# Substitutions in an antibody Fv modelled against the exodeoxyribonuclease 7 small subunit

Target, the exodeoxyribonuclease 7 small subunit from Betaproteobacteria: MDDPPITDMKFEAALAELEAIVHGMEDGKLDLEASIAAYRRGQELMKHCQRQLADAEQQVRVLENGQFRDVDPDSLDDR

Starting Fv: VH: EVQLLESGGGLVQPGGSLRLSCAASGFLFRYYEMSWVRQAPGKGLEWVSAISSSGGSTYYADSVKGRFTISRDNSKNTLYLQMNSLRAEDTAVYYCAKKAFLMKFFDFWGQGTLVTVSS VL: DIVMTQSPDSLAVSLGERATINCKSSQSPFSGFFGKDVLAWYQQKPGQPPKLLIYWASDRASGVPDRFSGSGSGTDFTLTISSLQAEDVAVYYCQQYYKNIFTFGQGTKVEIK

Co-folded model of the target and the binder:
Amino acid sequence: MDDPPITDMKFEAALAELEAIVHGMEDGKLDLEASIAAYRRGQELMKHCQRQLADAEQQVRVLENGQFRDVDPDSLDDR
Amino acid sequence: EVQLLESGGGLVQPGGSLRLSCAASGFLFRYYEMSWVRQAPGKGLEWVSAISSSGGSTYYADSVKGRFTISRDNSKNTLYLQMNSLRAEDTAVYYCAKKAFLMKFFDFWGQGTLVTVSS
Amino acid sequence: DIVMTQSPDSLAVSLGERATINCKSSQSPFSGFFGKDVLAWYQQKPGQPPKLLIYWASDRASGVPDRFSGSGSGTDFTLTISSLQAEDVAVYYCQQYYKNIFTFGQGTKVEIK
Repeated sequence: MDDPPITDMKFEAALAELEAIVHGMEDGKLDLEASIAAYRRGQELMKHCQRQLADAEQQVRVLENGQFRDVDPDSLDDR
Repeated sequence: EVQLLESGGGLVQPGGSLRLSCAASGFLFRYYEMSWVRQAPGKGLEWVSAISSSGGSTYYADSVKGRFTISRDNSKNTLYLQMNSLRAEDTAVYYCAKKAFLMKFFDFWGQGTLVTVSS
Repeated sequence: DIVMTQSPDSLAVSLGERATINCKSSQSPFSGFFGKDVLAWYQQKPGQPPKLLIYWASDRASGVPDRFSGSGSGTDFTLTISSLQAEDVAVYYCQQYYKNIFTFGQGTKVEIK
């Protein structure tokens, strides 16, 4: 089964899949190999979401330090 | 500096309705899950409801299911709680709480708004 | 389903002495995905909202003094204030998360003896 590359995923989709993975692991119905696969994919999705947030926060800090002030910080995610 | 400011509390009769708002600033609101947590006078904390960052998923404590609706408007950085069919046991201070990113802990809380349900 | 029980309900401790608060859960808060206990401690001073003290059972939140520490595993967790200060008078709550539900303990009031 080919999962889409995480680097291509939008934040909302990545976060939704991450939450589904965590919930599925909490159900306790996965065998060991499926659990390891879910864990690994979940960890990569988490890193991707954290990176996207960090990048958005950095851009807001740049804008607030006087470099550009007419951009809504909450809209930077859609660039 | 994160700020959360609740409003909309007040006195209401049993069976009535109120809508609470929480204005958020100092963080990228759209990326964070949010919750309402309440505290009856002289009592402990009780989680009420949570909403995902996009607003696509909502969760409720059994005590409020079917009566309360959590929502958010990410363009206004505002969290809402619509409370219907209010009962005396809903009397509490209602706190807006921000979850830490991708974690299950409330790292910032508002000052709270008091809801009193009394005849 | 999940019940979190704190003990004691209140305690009085002399300034500079150790205060110990226990939290017992009906279900372990351990998460295989995070590899940590999803357990937090909050401080609520009179007339103020709660403030996060400890997360992941033992990690101090930003700005929390070193005298606060969290420990425990399984279903039994402890918040320790190593040398009680006047500003530590508050009610303390433990909190657990499971499948989108947040549960708080009933609270422990800490006073100066």

The site lay on the target's helices, where hydrophobic residues such as Phe11, Leu15, Leu18, Val22, Met25, Met46 and Leu53 were accompanied by the acidic Glu12, Glu19, Glu26 and Glu57. All structures and binding outcomes here came from computational prediction, and none was measured experimentally.

Binder residues are marked HC (heavy chain) or LC (light chain) and numbered sequentially along each chain, while unmarked residues belong to the target. Each round was built on, and compared with, the best design so far.

## CDR-H1 and its surroundings

Round 1 tested HC E33F, replacing a glutamate that sat near the like charge of target Glu19. The variant came out behind in the prediction. The phenylalanine found no stable contact, the pose shifted, and HC Arg30 lost its salt bridge to Glu12. Any relief of repulsion was apparently outweighed by the cost of accommodating the ring.

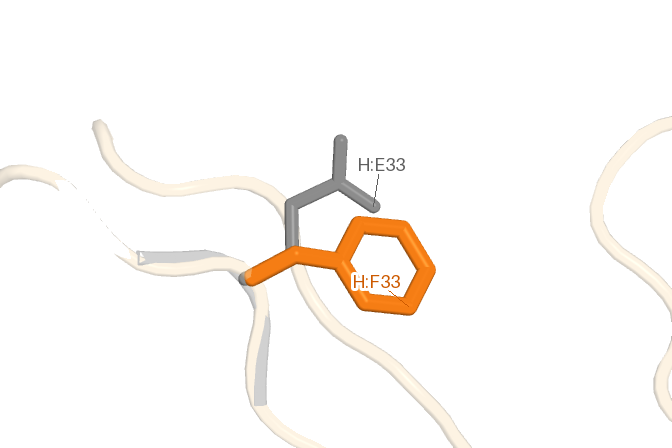
HC E33F, with the old binder laid onto the new pose, the old side chain gray and the new one orange; target residues, blue in close-ups, are too distant to appear here. The close-ups each come from a single predicted structure, whose polar contacts are dashed; the description keeps to bonds found in a majority of the models.

Round 2 combined HC R30E + HC Y32I + HC S54D. The arginine had paired with Glu12, the tyrosine had touched Leu53 and hydrogen-bonded to Glu57, and the CDR-H2 serine had grazed Glu12. The set was predicted to be neutral and was not kept. HC Glu30 and HC Ile32 made no lasting contacts, while HC Asp54 lay against Glu12. The lost polar bonds were perhaps worth little, or were offset by new packing elsewhere.

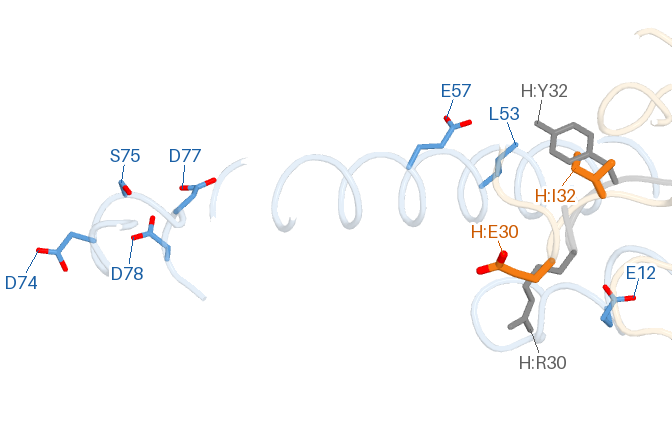
HC R30E + HC Y32I, with target residues including Glu12, Leu53 and Glu57.

In round 3, HC Y31F removed the hydroxyl from a ring resting on Phe11, Leu53 and Ala56. Predicted affinity was essentially unchanged, and the tyrosine stayed. Phenylalanine kept the same partners, suggesting that the ring did most of the work in this pose.

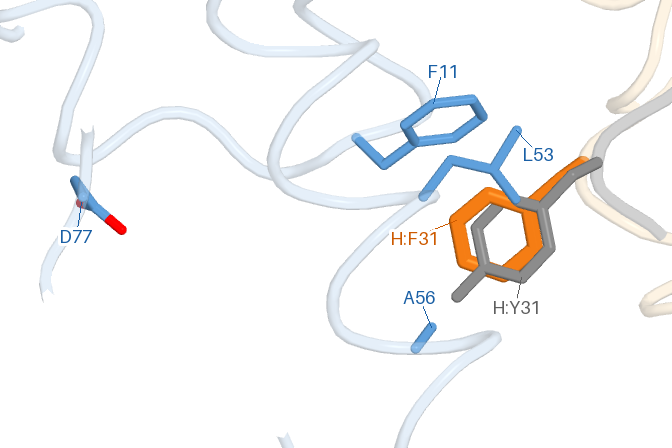
HC Y31F beside target Phe11, Leu53 and Ala56.

## The hydrophobic face under CDR-L1, CDR-H1 and CDR-H3

Round 4 introduced LC F33L in CDR-L1. The phenylalanine had nestled among Leu18, Val22, Met25, Gly42, Gln43 and Met46, with a backbone hydrogen bond to Gln43. Predicted affinity decreased sharply, and the complex could not be modelled with confidence. Hydrophobicity alone seemed insufficient, probably because this pocket suited a broad, flat ring.

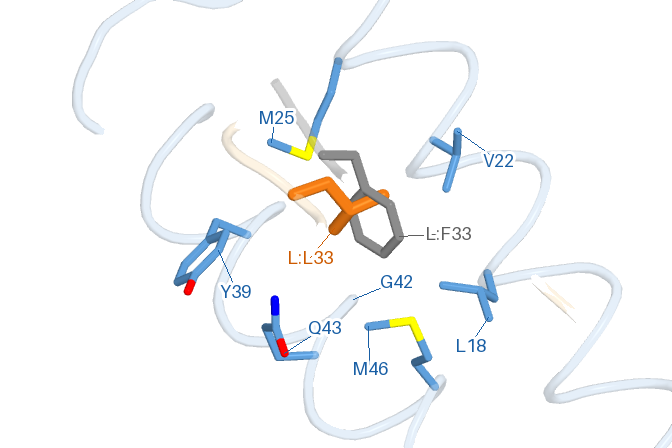
LC F33L among target residues including Leu18, Val22, Met25 and Met46.

Round 5 made CDR-H1 more polar through HC L28N + HC F29N + HC Y31K. The leucine had covered Ala56, Glu57 and Val60, and the tyrosine Phe11, Leu53 and Ala56; the phenylalanine had no regular partner. This design was predicted to bind worse. HC Lys31 formed a salt bridge with Glu12 but left Ala56, and HC Asn28 only brushed the target. The new charge pair likely did not repay the lost packing.

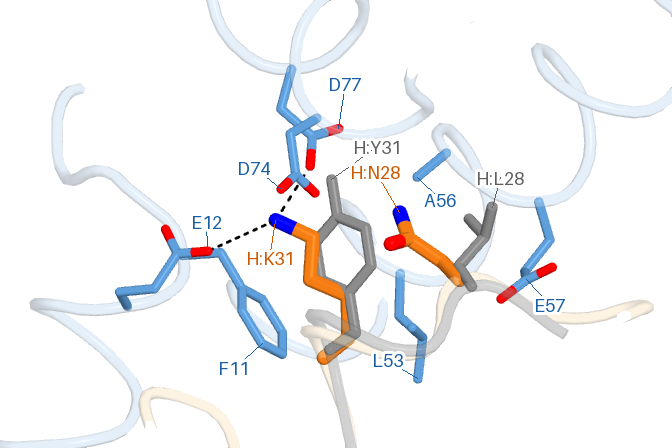
HC Y31K + HC L28N near target Phe11, Glu12, Leu53, Ala56 and Glu57.

Round 6 tried HC L28V + HC F101Y + LC F33I. These altered the leucine over Ala56, Glu57 and Val60, the CDR-H3 ring against Phe11, Cys49, Gln50 and Leu53, and the ring in the Val22 and Met25 pocket. The variant came out far behind in the prediction, with no reliable pose. Given round 4, losing LC Phe33 may have been enough, although the effects were not separated.

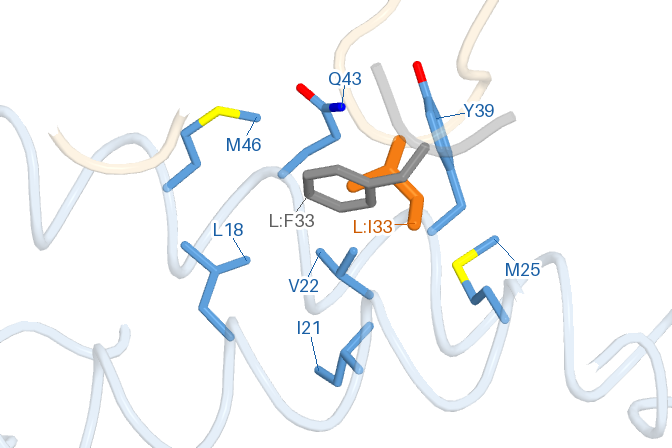
LC F33I with target residues including Leu18, Ile21, Val22 and Met25.

Round 7 applied HC Y31N + HC E33F + HC L102R to the tyrosine on Phe11, Leu53 and Ala56, the glutamate near Glu19, and a CDR-H3 leucine touching Leu18, Met46 and Gln50. The combination was predicted to be strongly deleterious, and the binder's placement became uncertain. Burying arginine on a nonpolar surface was a plausible cost, on top of a lost ring and a substitution already disfavored alone.

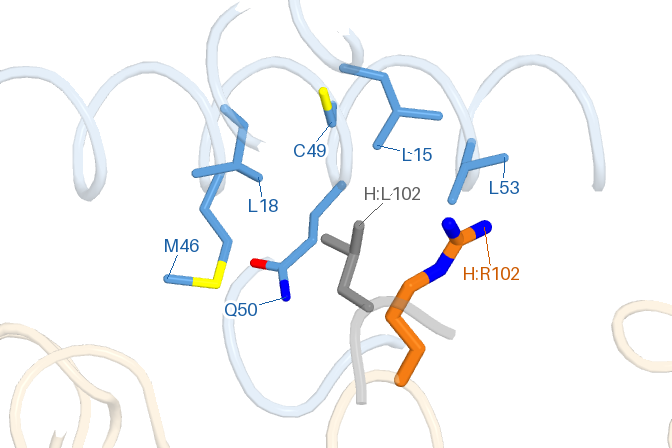
HC L102R facing target Leu15, Leu18, Met46 and Gln50.

## The borders of the hydrophobic face

In round 8, HC Y32F removed the hydroxyl from the tyrosine that contacted Leu53 and hydrogen-bonded to Glu57. Predicted affinity increased, making this the best design so far. The ring stayed on Leu53 without the hydrogen bond, while HC Leu28 gained contact with Leu53, HC Ser54 with Glu12 and HC Leu102 with Cys49. The bond may not have repaid the cost of stripping water from the hydroxyl, and its loss may have let the loops settle closer.

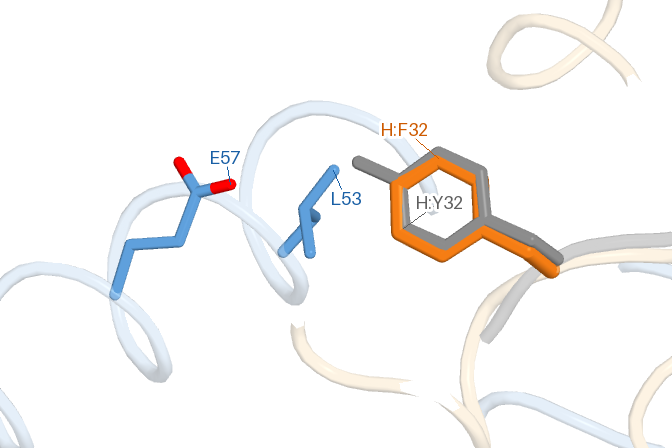
HC Y32F beside target Leu53 and Glu57.

Round 9 added HC E33Q + LC G32I + LC V38I. The glutamate had been near Glu19, the CDR-L1 glycine had skimmed Tyr39, and the valine had no consistent contact. The design was predicted to bind better, and all three substitutions were carried forward. LC Ile32 reached Met25, whereas HC Gln33 and LC Ile38 had no settled partners. Added nonpolar packing and removal of a repulsive charge without extra bulk were both plausible contributors.

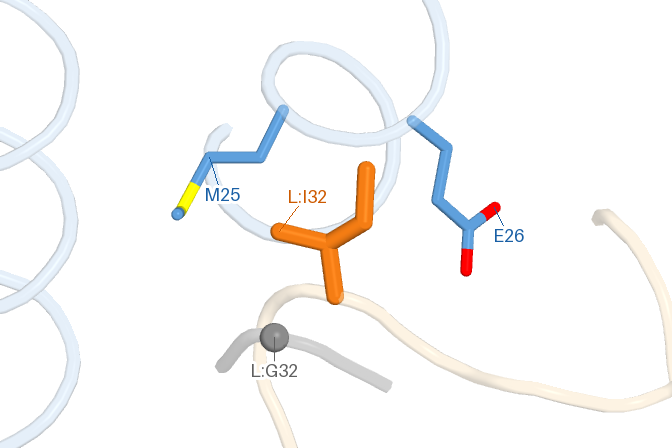
LC G32I next to target Met25 and Glu26.

Round 10, HC F32Y + HC Q33E + HC S53K, reverted the ring on Leu53 and the unengaged glutamine, and replaced a CDR-H2 serine that lightly touched Phe11 and Leu15. A large decrease in predicted affinity followed. The Glu57 hydrogen bond returned and HC Lys53 formed a salt bridge with Glu19, but the pose moved and HC Leu102 traded Cys49 and Gln50 for Leu18. Undoing earlier substitutions and inserting a long side chain could each have contributed.

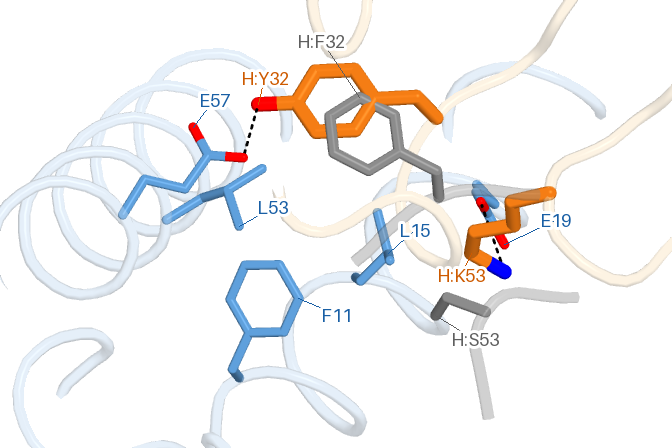
HC F32Y + HC S53K with target Phe11, Leu15, Glu19, Leu53 and Glu57.

## CDR-H3 and the light-chain loops

Round 11 examined HC K99L + HC L102I + LC Y97F. The lysine had lacked a stable contact, the leucine had lain against Met46, Cys49 and Gln50, and the CDR-L3 tyrosine had just reached Glu19 and His23. The set came out ahead in the prediction and became the best design so far. In a shifted pose, HC Ile102 met Leu15, Leu18 and Met46, and LC Phe97 met Glu26, while HC Leu99 remained unengaged. HC Tyr31 gained Glu12 and Leu15, and HC Gln33 gained Glu19. A closer fit along this helix was a likely reason, though no single substitution could be credited.

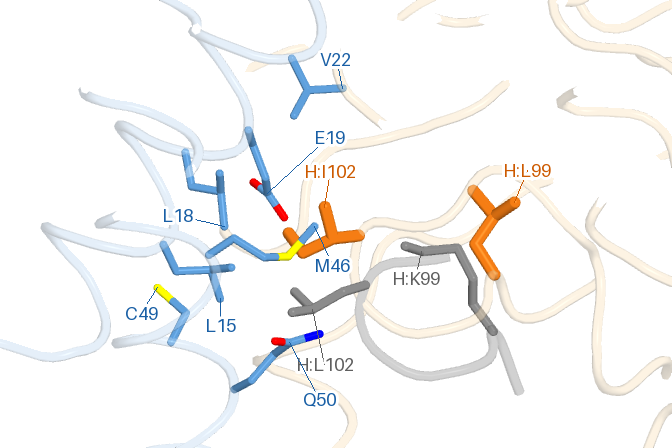
HC L102I + HC K99L with target residues including Leu15, Leu18, Glu19 and Met46.

Round 12 tested LC F33S on the ring that now contacted Val22, Met25, Gly42 and Gln43. The variant was predicted to bind far worse and yielded no dependable pose. A small polar side chain presumably could not fill the pocket.

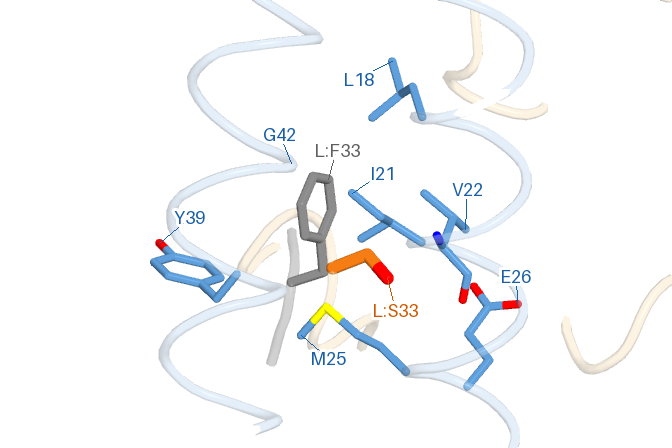
LC F33S among target residues including Val22, Met25 and Gly42.

## CDR-H2 and CDR-L1 along the Glu19 helix

Round 13 comprised HC S53P + HC Y59H + LC S31G. In the current pose, HC Ser53 made backbone and side-chain hydrogen bonds to Glu19, HC Tyr59 rested on His23, and LC Ser31 hydrogen-bonded to Glu26. Together the substitutions were expected to hurt binding. The proline lay against Phe11 and Leu15, the histidine held no steady partner, and the glycine only grazed Glu26. Neither proline nor glycine could replace a serine hydroxyl, which probably accounted for part of the loss.

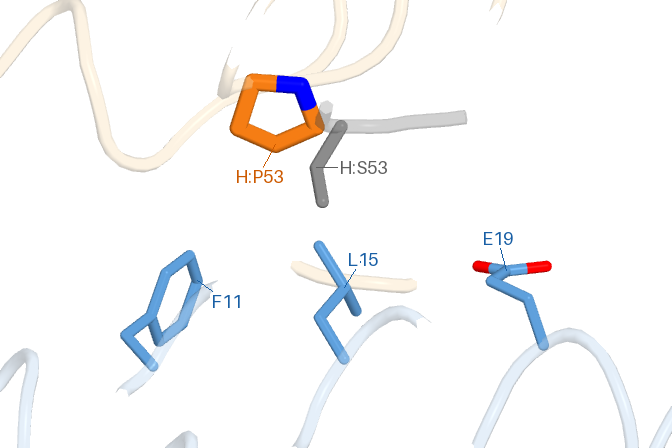
HC S53P near target Phe11, Leu15 and Glu19.

Round 14 used HC S53K + HC Y59H + LC F34Y, again changing the partners of Glu19 and His23, along with a CDR-L1 ring on Val22. Predicted affinity decreased steeply. The lysine touched Leu15 and paired with Glu19, and LC Tyr34 lay on Met46. However, HC His59 did not hold His23, HC Gln33 left Glu19, and LC Ser31 lost its bond to Glu26. As in round 10, the salt bridge seemed unable to offset the accompanying rearrangement.

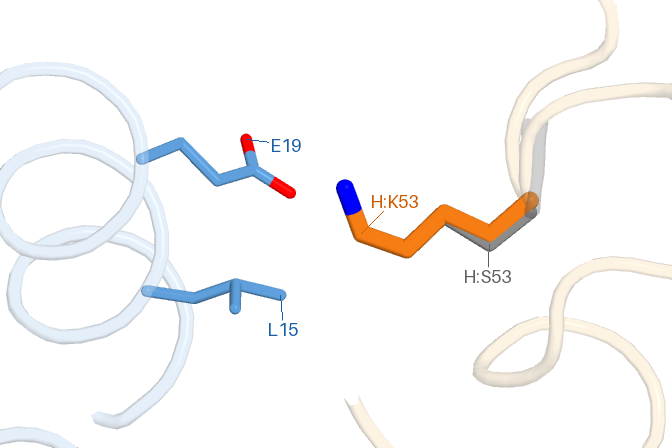
HC S53K with target Leu15 and Glu19, the old binder laid onto the new pose.

## The aromatic contacts and their neighbors

Round 15 introduced HC F101Y + LC F33W + LC F97L. The first ring had contacted Phe11, Leu15, Cys49, Gln50 and Leu53, the second the Val22 and Met25 pocket, and the third Glu26. The design fell far behind in the prediction, and no trustworthy pose emerged. Tryptophan may have been too large or the tyrosine hydroxyl awkward to bury, but there were no contacts to confirm either.

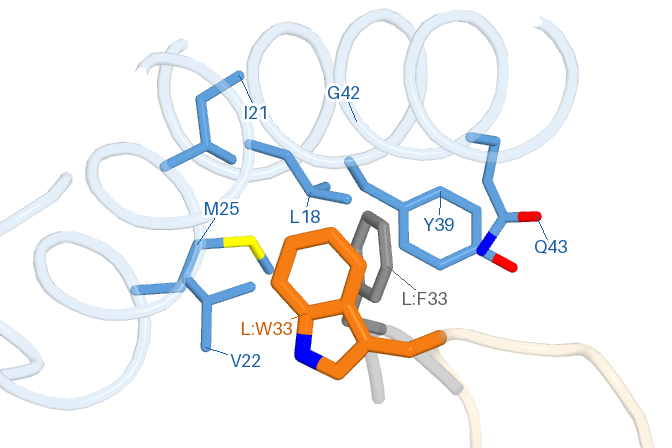
LC F33W with target residues including Val22, Met25, Gly42 and Gln43.

In round 16, LC I32K + LC F33N + LC F97I replaced an isoleucine now only brushing Met25 and Tyr39, the pocket ring, and the ring on Glu26. These changes were expected to hurt greatly. The complex again could not be placed confidently, as with every other replacement of LC Phe33, which made that substitution the likeliest cause.

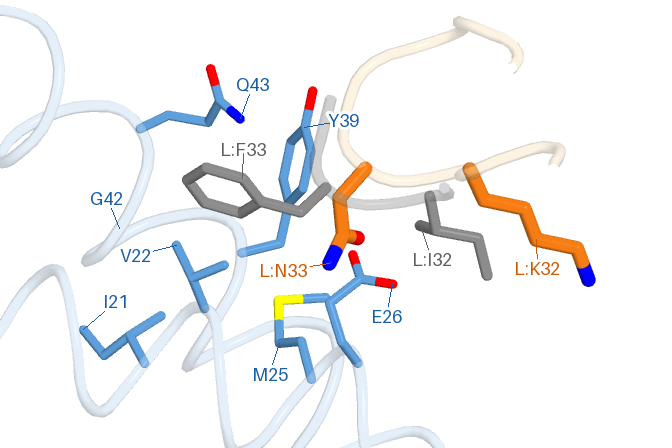
LC F33N + LC I32K laid onto the earlier design's pose, near target Val22, Met25, Glu26 and Tyr39.

Round 17 tested HC S53T + HC Y59W + HC F101L, altering the serine bonded to Glu19, the tyrosine on His23 and the ring spanning Phe11, Leu15, Cys49, Gln50 and Leu53. The variant was predicted to bind much worse. The leucine did not reach Leu15 or Cys49, the threonine lacked the bonds to Glu19, and the tryptophan found no stable partner. New bonds to Glu19 from HC Gln33 and HC Lys104 apparently did not compensate.

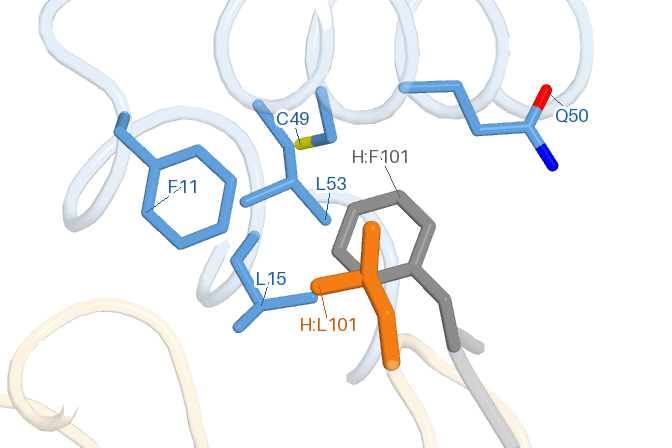
HC F101L against target Phe11, Leu15, Cys49, Gln50 and Leu53.

Round 18 reversed a CDR-H3 charge with HC K104D, where the lysine had made only glancing contact with Val22. The substitution was predicted to be deleterious. The aspartate hydrogen-bonded to His23 but sat near Glu26, while HC Tyr59 lost His23 and both HC Ser53 and LC Asn100 lost hydrogen bonding. Charge repulsion and disturbance around His23 were the likely costs.

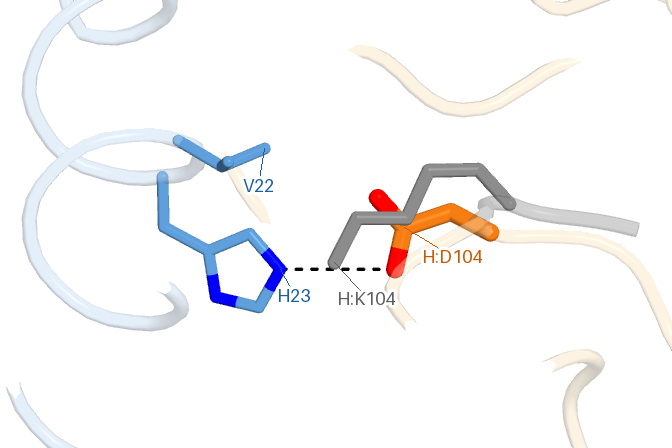
HC K104D beside target Val22 and His23.

## The interface as a whole

The best design overall was that of round 11, carrying HC Y32F + HC E33Q + HC K99L + HC L102I + LC G32I + LC V38I + LC Y97F. It was predicted to bind far better than the starting Fv, and its interface was modelled with confidence.

Final Fv: VH: EVQLLESGGGLVQPGGSLRLSCAASGFLFRYFQMSWVRQAPGKGLEWVSAISSSGGSTYYADSVKGRFTISRDNSKNTLYLQMNSLRAEDTAVYYCAKLAFIMKFFDFWGQGTLVTVSS VL: DIVMTQSPDSLAVSLGERATINCKSSQSPFSIFFGKDILAWYQQKPGQPPKLLIYWASDRASGVPDRFSGSGSGTDFTLTISSLQAEDVAVYYCQQFYKNIFTFGQGTKVEIK

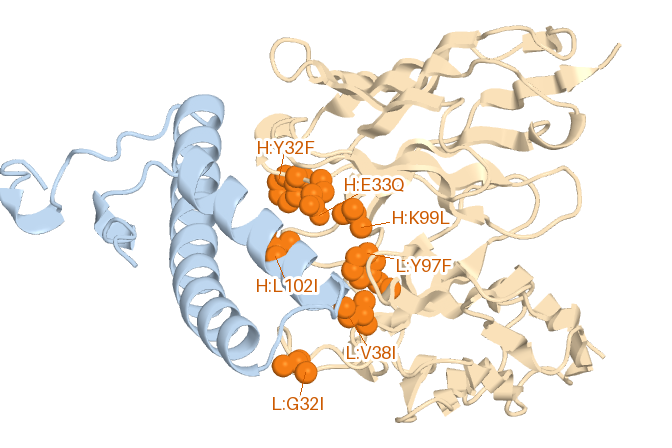
The whole final complex, with the target pale blue, the binder pale orange and side chains that differ from the start as orange spheres.

The predictions favored closely fitting nonpolar side chains on the target's hydrophobic face. The clearest preference was for phenylalanine at LC 33, against Val22, Met25, Gly42 and Gln43. They also favored tyrosine or phenylalanine at HC 31 over Phe11 and Leu53, and phenylalanine rather than tyrosine at HC 32. HC Phe101 and HC Ile102 covered the surface around Leu15, Leu18, Met46 and Cys49, although these positions were tested only in combinations.

Along Glu19, His23 and Glu26, the favored design used mostly uncharged partners: HC Gln33, HC Ser53, HC Tyr59, LC Ser31, LC Phe97 and LC Asn100, none of whose contributions was isolated. The predictions disfavored any tested replacement of LC Phe33, a bulky ring at HC 33, an acid at HC 104, and combinations that replaced HC Ser53 or HC Phe101 or put a charge at HC 102. Despite the site's many acidic residues, they favored preserving packing and neutral hydrogen bonds along the Glu19 helix over adding salt bridges at their expense.